The binder, a helical protein of 82 residues, covers a broad, mostly helical surface of bacterial shikimate kinase, with hydrophobic patches at either side and charged residues and loops between them.

Target sequence: MAEKRNIFLVGPMGAGKSTIGRHLAQMLHLEFHDSDQEIEQRTGADIAWVFDVEGEEGFRRREAQVIADLSEKQGIVLATGGGSVQSKDIRNHLSARGIVVYLETTIDKQVARTQRDKRRPLLQVDDPREVLESLAEIRNPLYEEIADVVVKTDDQSAKVVANQIIEKLGF

Starting binder: MKTLSEAAREFRKRYGKRNSGRIFYWFEEEYEFFKSFGVSNEEIAALLYIISYDALKEEYGLSDEQIDKLIKAFMEYVRENE

All structures and binding outcomes here are computed, and none has been measured. Mutations are in the binder, and each mutant is compared with the parent, the best design up to that point.

## Mutant 1

The mutations S to A at position 5, I to L at position 50 and E to N at position 59 are together predicted to be damaging. In the parent, S5 hydrogen-bonds to target D52, I50 rests against target Q110 and P128, and E59 bonds to the backbone of target G16. The mutant cannot be placed reliably, so its contacts are unknown.

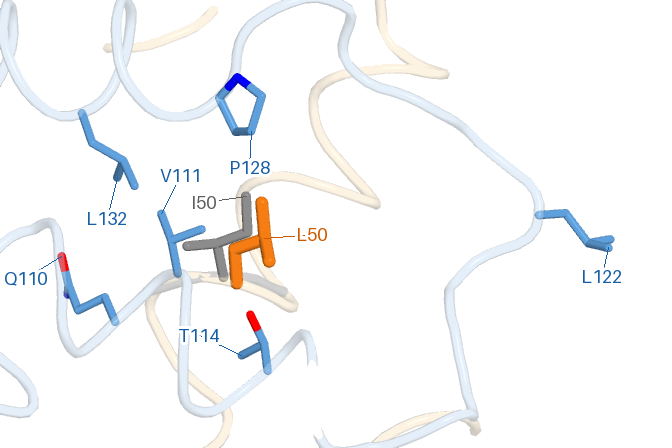
I to L at position 50 near target Q110 and P128, with the old side chain gray, the new one orange and target residues blue. Only one of the repeated predictions is pictured each time, with dashes for its possible hydrogen bonds; some don't hold up in repeat predictions, and the text doesn't count them.

## Mutant 2

With R to F at position 22, F to I at position 37 and I to V at position 50, the design underperforms in silico. F22 cannot keep the salt bridge to target E40, and smaller side chains now face target L135 and P128. Any of these could matter, but no dependable complex emerges.

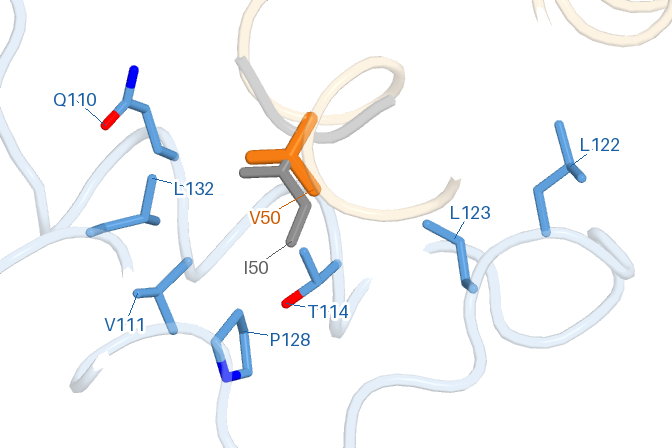
I to V at position 50, near target Q110, T114 and P128.

## Mutant 3

Combining L to Y at position 4, F to M at position 33 and A to S at position 46 is predicted to be damaging. Y4 keeps the leucine's contacts, though binder E28 leaves target F51. M33 no longer reaches target R139, and S46 trades nonpolar contact with target V125 for a hydrogen bond to the target's Q124 backbone. The lost packing may outweigh that bond.

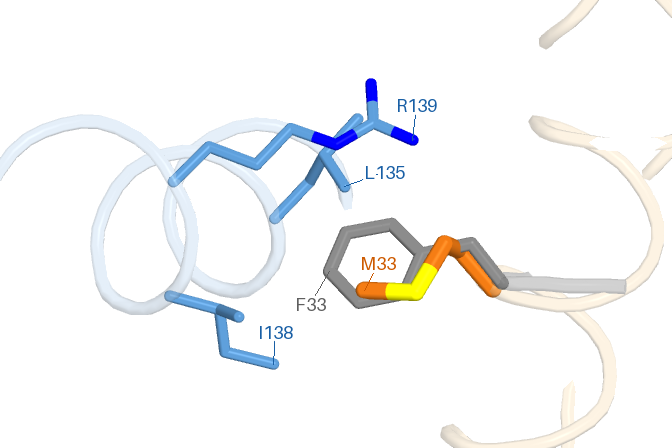
F to M at position 33, beside target L135, I138 and R139.

## Mutant 4

This mutant carries E to Y at position 30, F to E at position 33 and I to Q at position 50, and it underperforms in silico. Y30 gives up the salt bridge to target R139 to lie against target M13 and L135, while E33 pairs with that arginine. Q50 leaves target Q110 and P128 to hydrogen-bond with target T114. The new polar bonds apparently do not repay the losses.

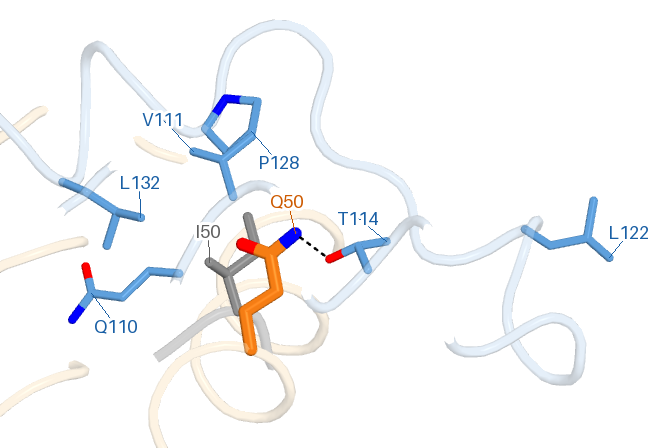
I to Q at position 50, among target Q110, T114 and P128.

## Mutant 5

Changing L to N at position 4, I to W at position 23 and I to V at position 50 is predicted to be severely damaging. The parent's L4 sits against target A48 and F51, a patch poorly suited to asparagine, while its I23 has no stable partner on the target. The mutant's placement is too uncertain to assign a cause.

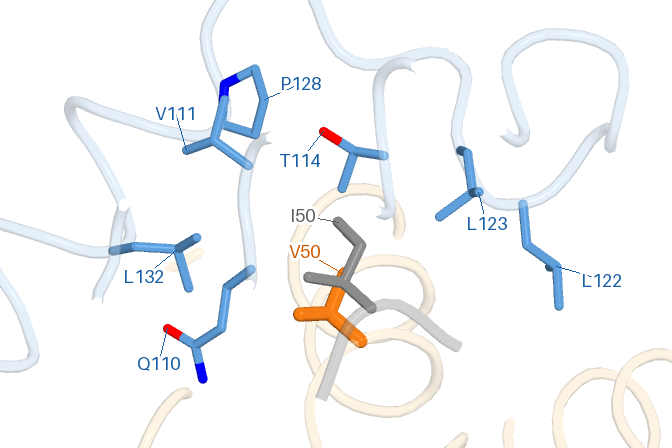
I to V at position 50, facing target Q110, L123 and P128.

## Mutant 6

The single mutation F to Q at position 33 is predicted to be advantageous, and this mutant becomes the parent. On helix 2, F33 covers target L135, I138 and R139, whereas Q33 touches only L135. Elsewhere binder A46 gains target L123, and binder E43 approaches the like-charged target D126. A neutral polar group may suit the edge of this hydrophobic patch, but the contacts alone do not explain the gain.

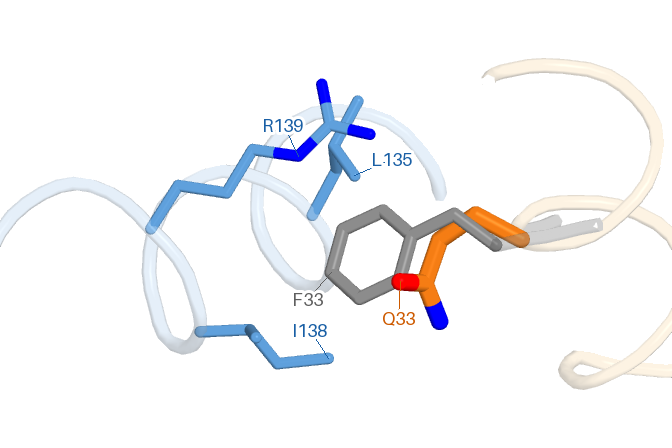
F to Q at position 33, beside target L135, I138 and R139.

## Mutant 7

Together, F to M at position 37, E to D at position 65 and D to E at position 68 are predicted to be tolerated, with no clear gain, so the parent stays. M37 keeps the ring's contacts with target S134, L135 and I138 and adds V131. D65 only grazes target R120, while the longer E68 forms a salt bridge to it and touches target L122. These additions bring no evident benefit.

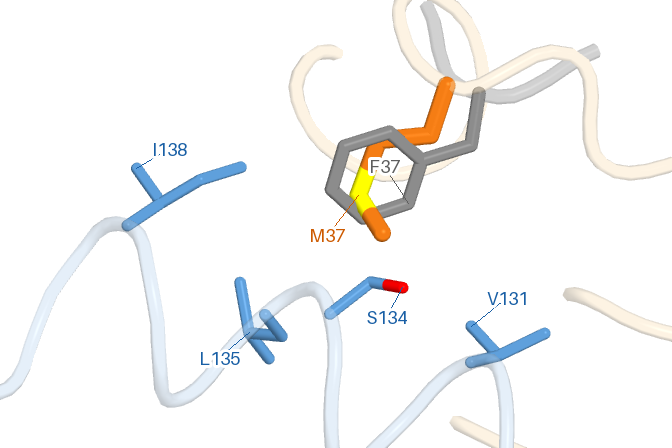
F to M at position 37, with target V131, S134, L135 and I138.

## Mutant 8

On its own, L to H at position 4 underperforms in silico. Leucine, on helix 1, lies against target A48 and F51 and bonds through its backbone to target D52. Histidine merely brushes A48 and D52, and binder S5 and E28 lose target W49 and F51, respectively. The more polar ring seems to seat this end of the binder less well.

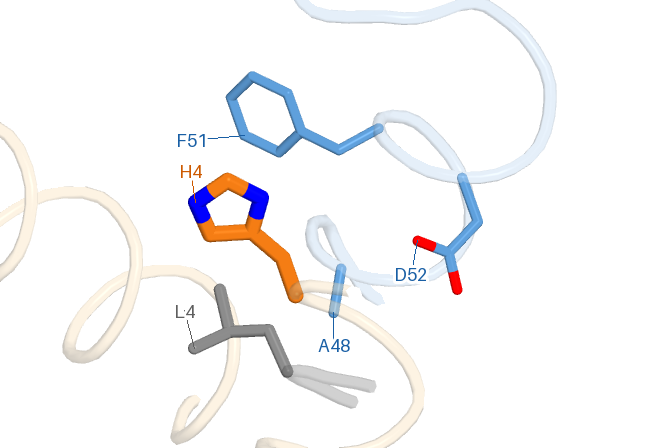
L to H at position 4, near target A48, F51 and D52.

## Mutant 9

The set of G to Y at position 21, E to N at position 30 and E to M at position 42 is predicted to be highly damaging. G21 lies close to target D46 and A48, where tyrosine may not fit, and N30 lacks the charge to pair with target R139. E42 only skims target L122 in the parent. Without a trustworthy complex, these explanations remain guesses.

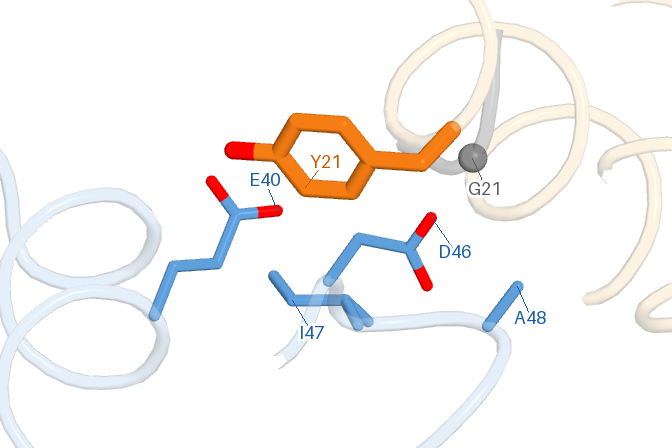
G to Y at position 21, drawn in the parent's pose near target D46, I47 and A48.

## Mutant 10

With E to Q at position 29, F to M at position 37 and E to M at position 43, the mutant outperforms in silico by a wide margin and becomes the parent. E29 pairs with target R60 but sits near the acidic target E56, whereas Q29 hydrogen-bonds to both. M43 replaces an acid near target D126 with a nonpolar chain lying along target V125, D126 and P128. M37 keeps the same partners as F37. Relief of charge repulsion is a plausible cause, though no mutation is isolated.

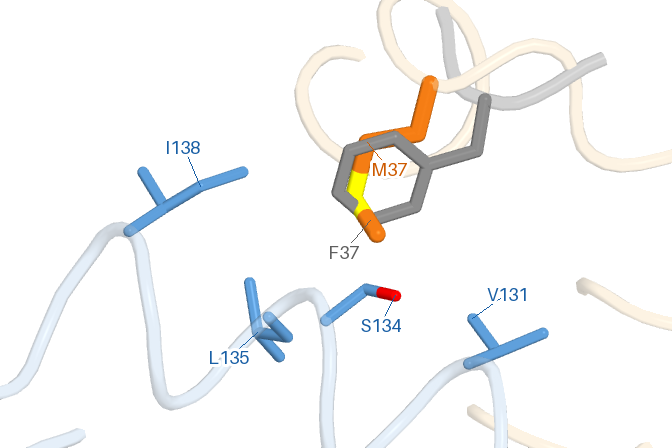
F to M at position 37, against target S134, L135 and I138.

## Mutant 11

The mutations T to N at position 3, L to V at position 4 and D to H at position 54 are predicted to be damaging as a group. N3 loses the hydrogen bond to target D52, and the shorter V4 misses target F51. H54 touches target D155 but gives up the salt bridge to target R113, so separate anchors probably loosen at once.

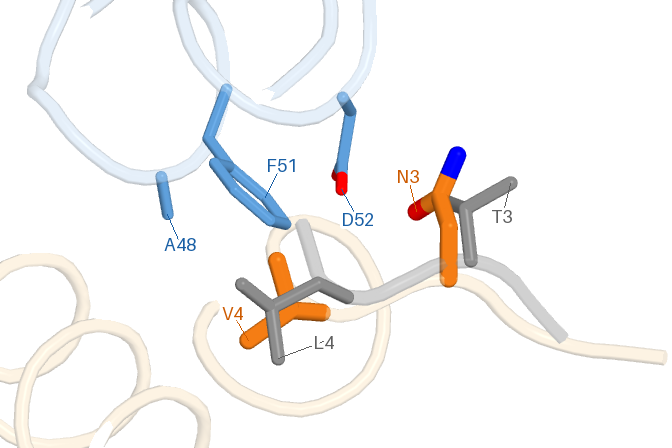
L to V at position 4 and T to N at position 3, near target A48, F51 and D52.

## Mutant 12

A design with E to L at position 28, Q to D at position 29 and A to L at position 46 underperforms in silico. L28 still meets target F51. D29 pairs with target R60 but returns a negative charge beside target E56. The bulkier L46 trades target V125 for P128, while binder Y49 and I50 lose target L123, suggesting crowding along that loop.

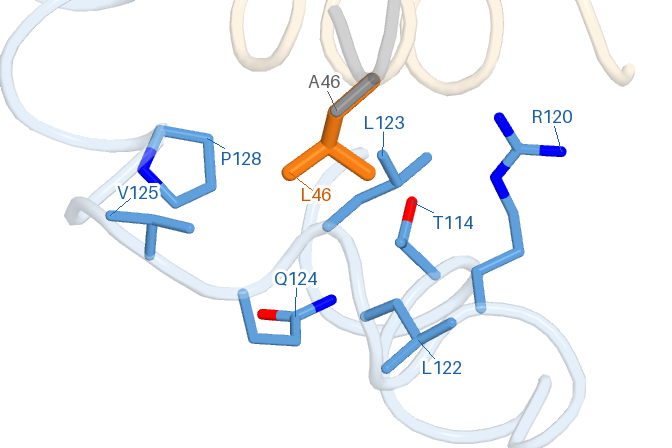
A to L at position 46, near target L123, V125 and P128.

## Mutant 13

Introducing L to K at position 4, I to V at position 51 and D to V at position 68 is predicted to be damaging. K4 keeps the backbone bond to target D52 but leaves target A48 and F51, which offer a charged chain little. V68 forfeits the salt bridge to target R120. Position 51 makes only glancing contact either way, so the other mutations are likelier causes.

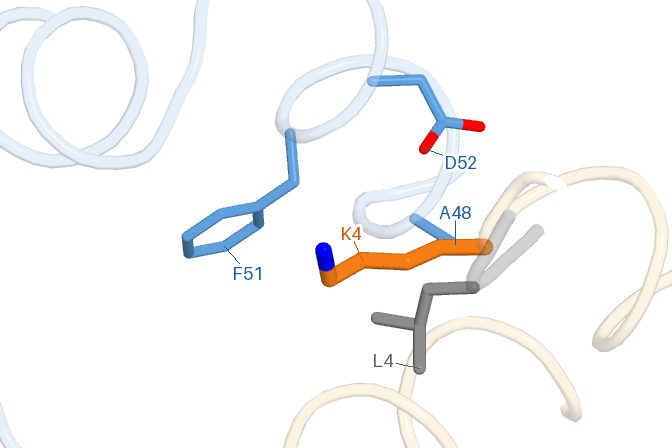
L to K at position 4, near target A48, F51 and D52.

## Mutant 14

The combination of T to R at position 3, R to E at position 22 and E to S at position 59 is predicted to be tolerated, performing about like the parent, which is kept. R3 touches target D52 without the former hydrogen bond, E22 loses the salt bridge to target D34, and S59 loses the backbone of target G16. These polar links may contribute little, perhaps because water competes for them.

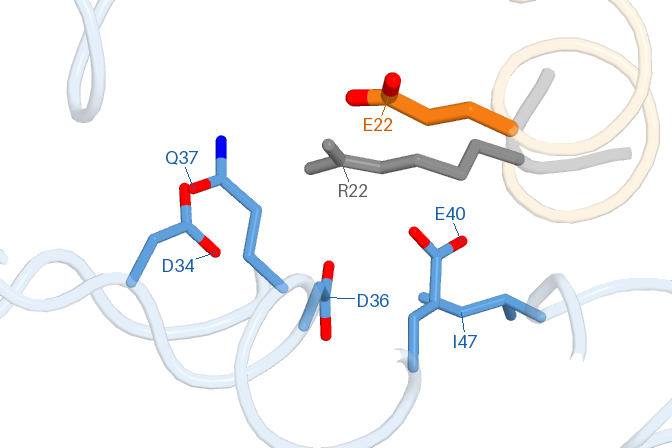
R to E at position 22, near target D34, Q37 and E40.

## Mutant 15

Carrying L to Y at position 4, S to F at position 5 and M to F at position 37, this mutant underperforms badly in silico. Y4 retains the leucine's partners, and F37 adds target V131. F5, however, loses target A48 and the serine's hydrogen bonds to target D52, and binder Q29 loses its bond to target E56. Adjacent rings may be too bulky for the start of helix 1.

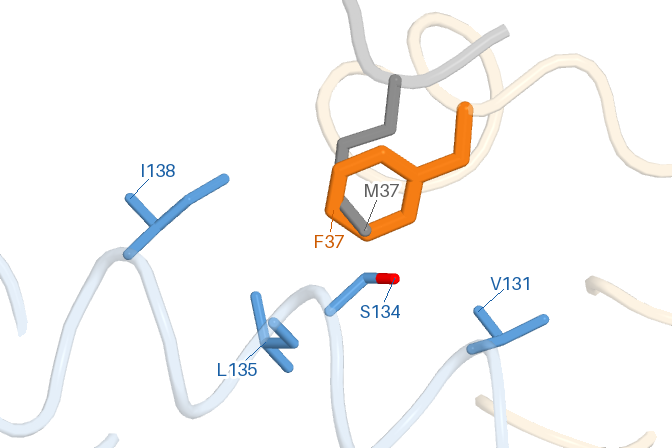
M to F at position 37, with target V131, S134, L135 and I138.

## Mutant 16

Changing R to W at position 9, V to L at position 39 and I to V at position 50 is predicted to be damaging. Position 9 stays clear of the target, and L39 keeps target V131. The shorter V50 holds target Q110 and T114 but loses L123 and P128, and binder M43 also leaves target P128. Thinner packing there is a likely cause.

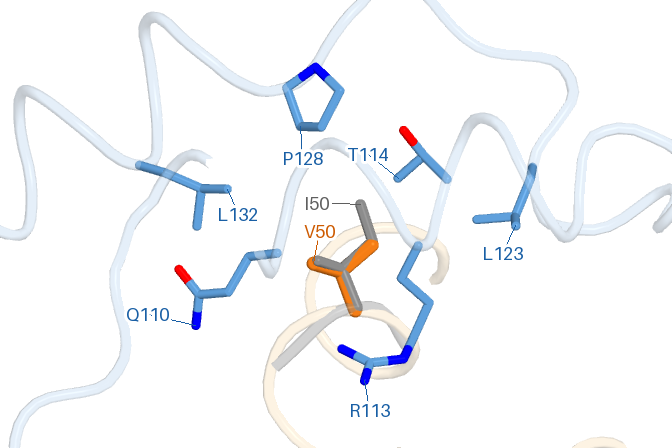
I to V at position 50, among target Q110, T114, L123 and P128.

## Overall best design

Mutant 10, with Q29, Q33, M37 and M43, far outperforms the starting binder in silico, and its interface is predicted with confidence.

Final binder: MKTLSEAAREFRKRYGKRNSGRIFYWFEQEYEQFKSMGVSNEMIAALLYIISYDALKEEYGLSDEQIDKLIKAFMEYVRENE

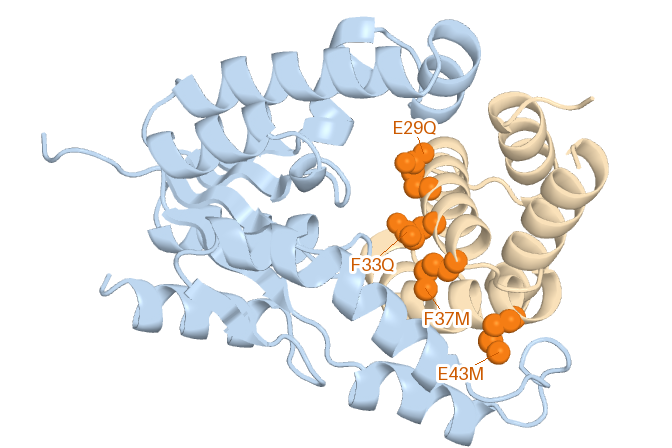
The whole final complex, with the target pale blue, the binder pale orange and side chains that differ from the start as orange spheres.

## What the target wants

The predictions favor leucine at binder position 4, against target A48 and F51, and serine at position 5 to bond with target D52. Binder Y25 covers target I47, F51 and F59. Across the interface, binder F34, M37, M43, L47 and I50 supply nonpolar contact between target L123 and I138, with a small A46 beside the loop. Every mutant altering position 4 or 50 underperforms, though only histidine at 4 is tested alone.

Glutamine is favored at binder positions 29 and 33. Acids appear useful facing target arginines, with E30 at R139, D54 at R113, and D64 and D68 at R120, while the polar links from positions 3, 22 and 59 seem dispensable. The computed results argue against acids beside target E56 or D126, extra bulk at binder positions 5, 21 and 46, and shorter or polar replacements for L4 and I50.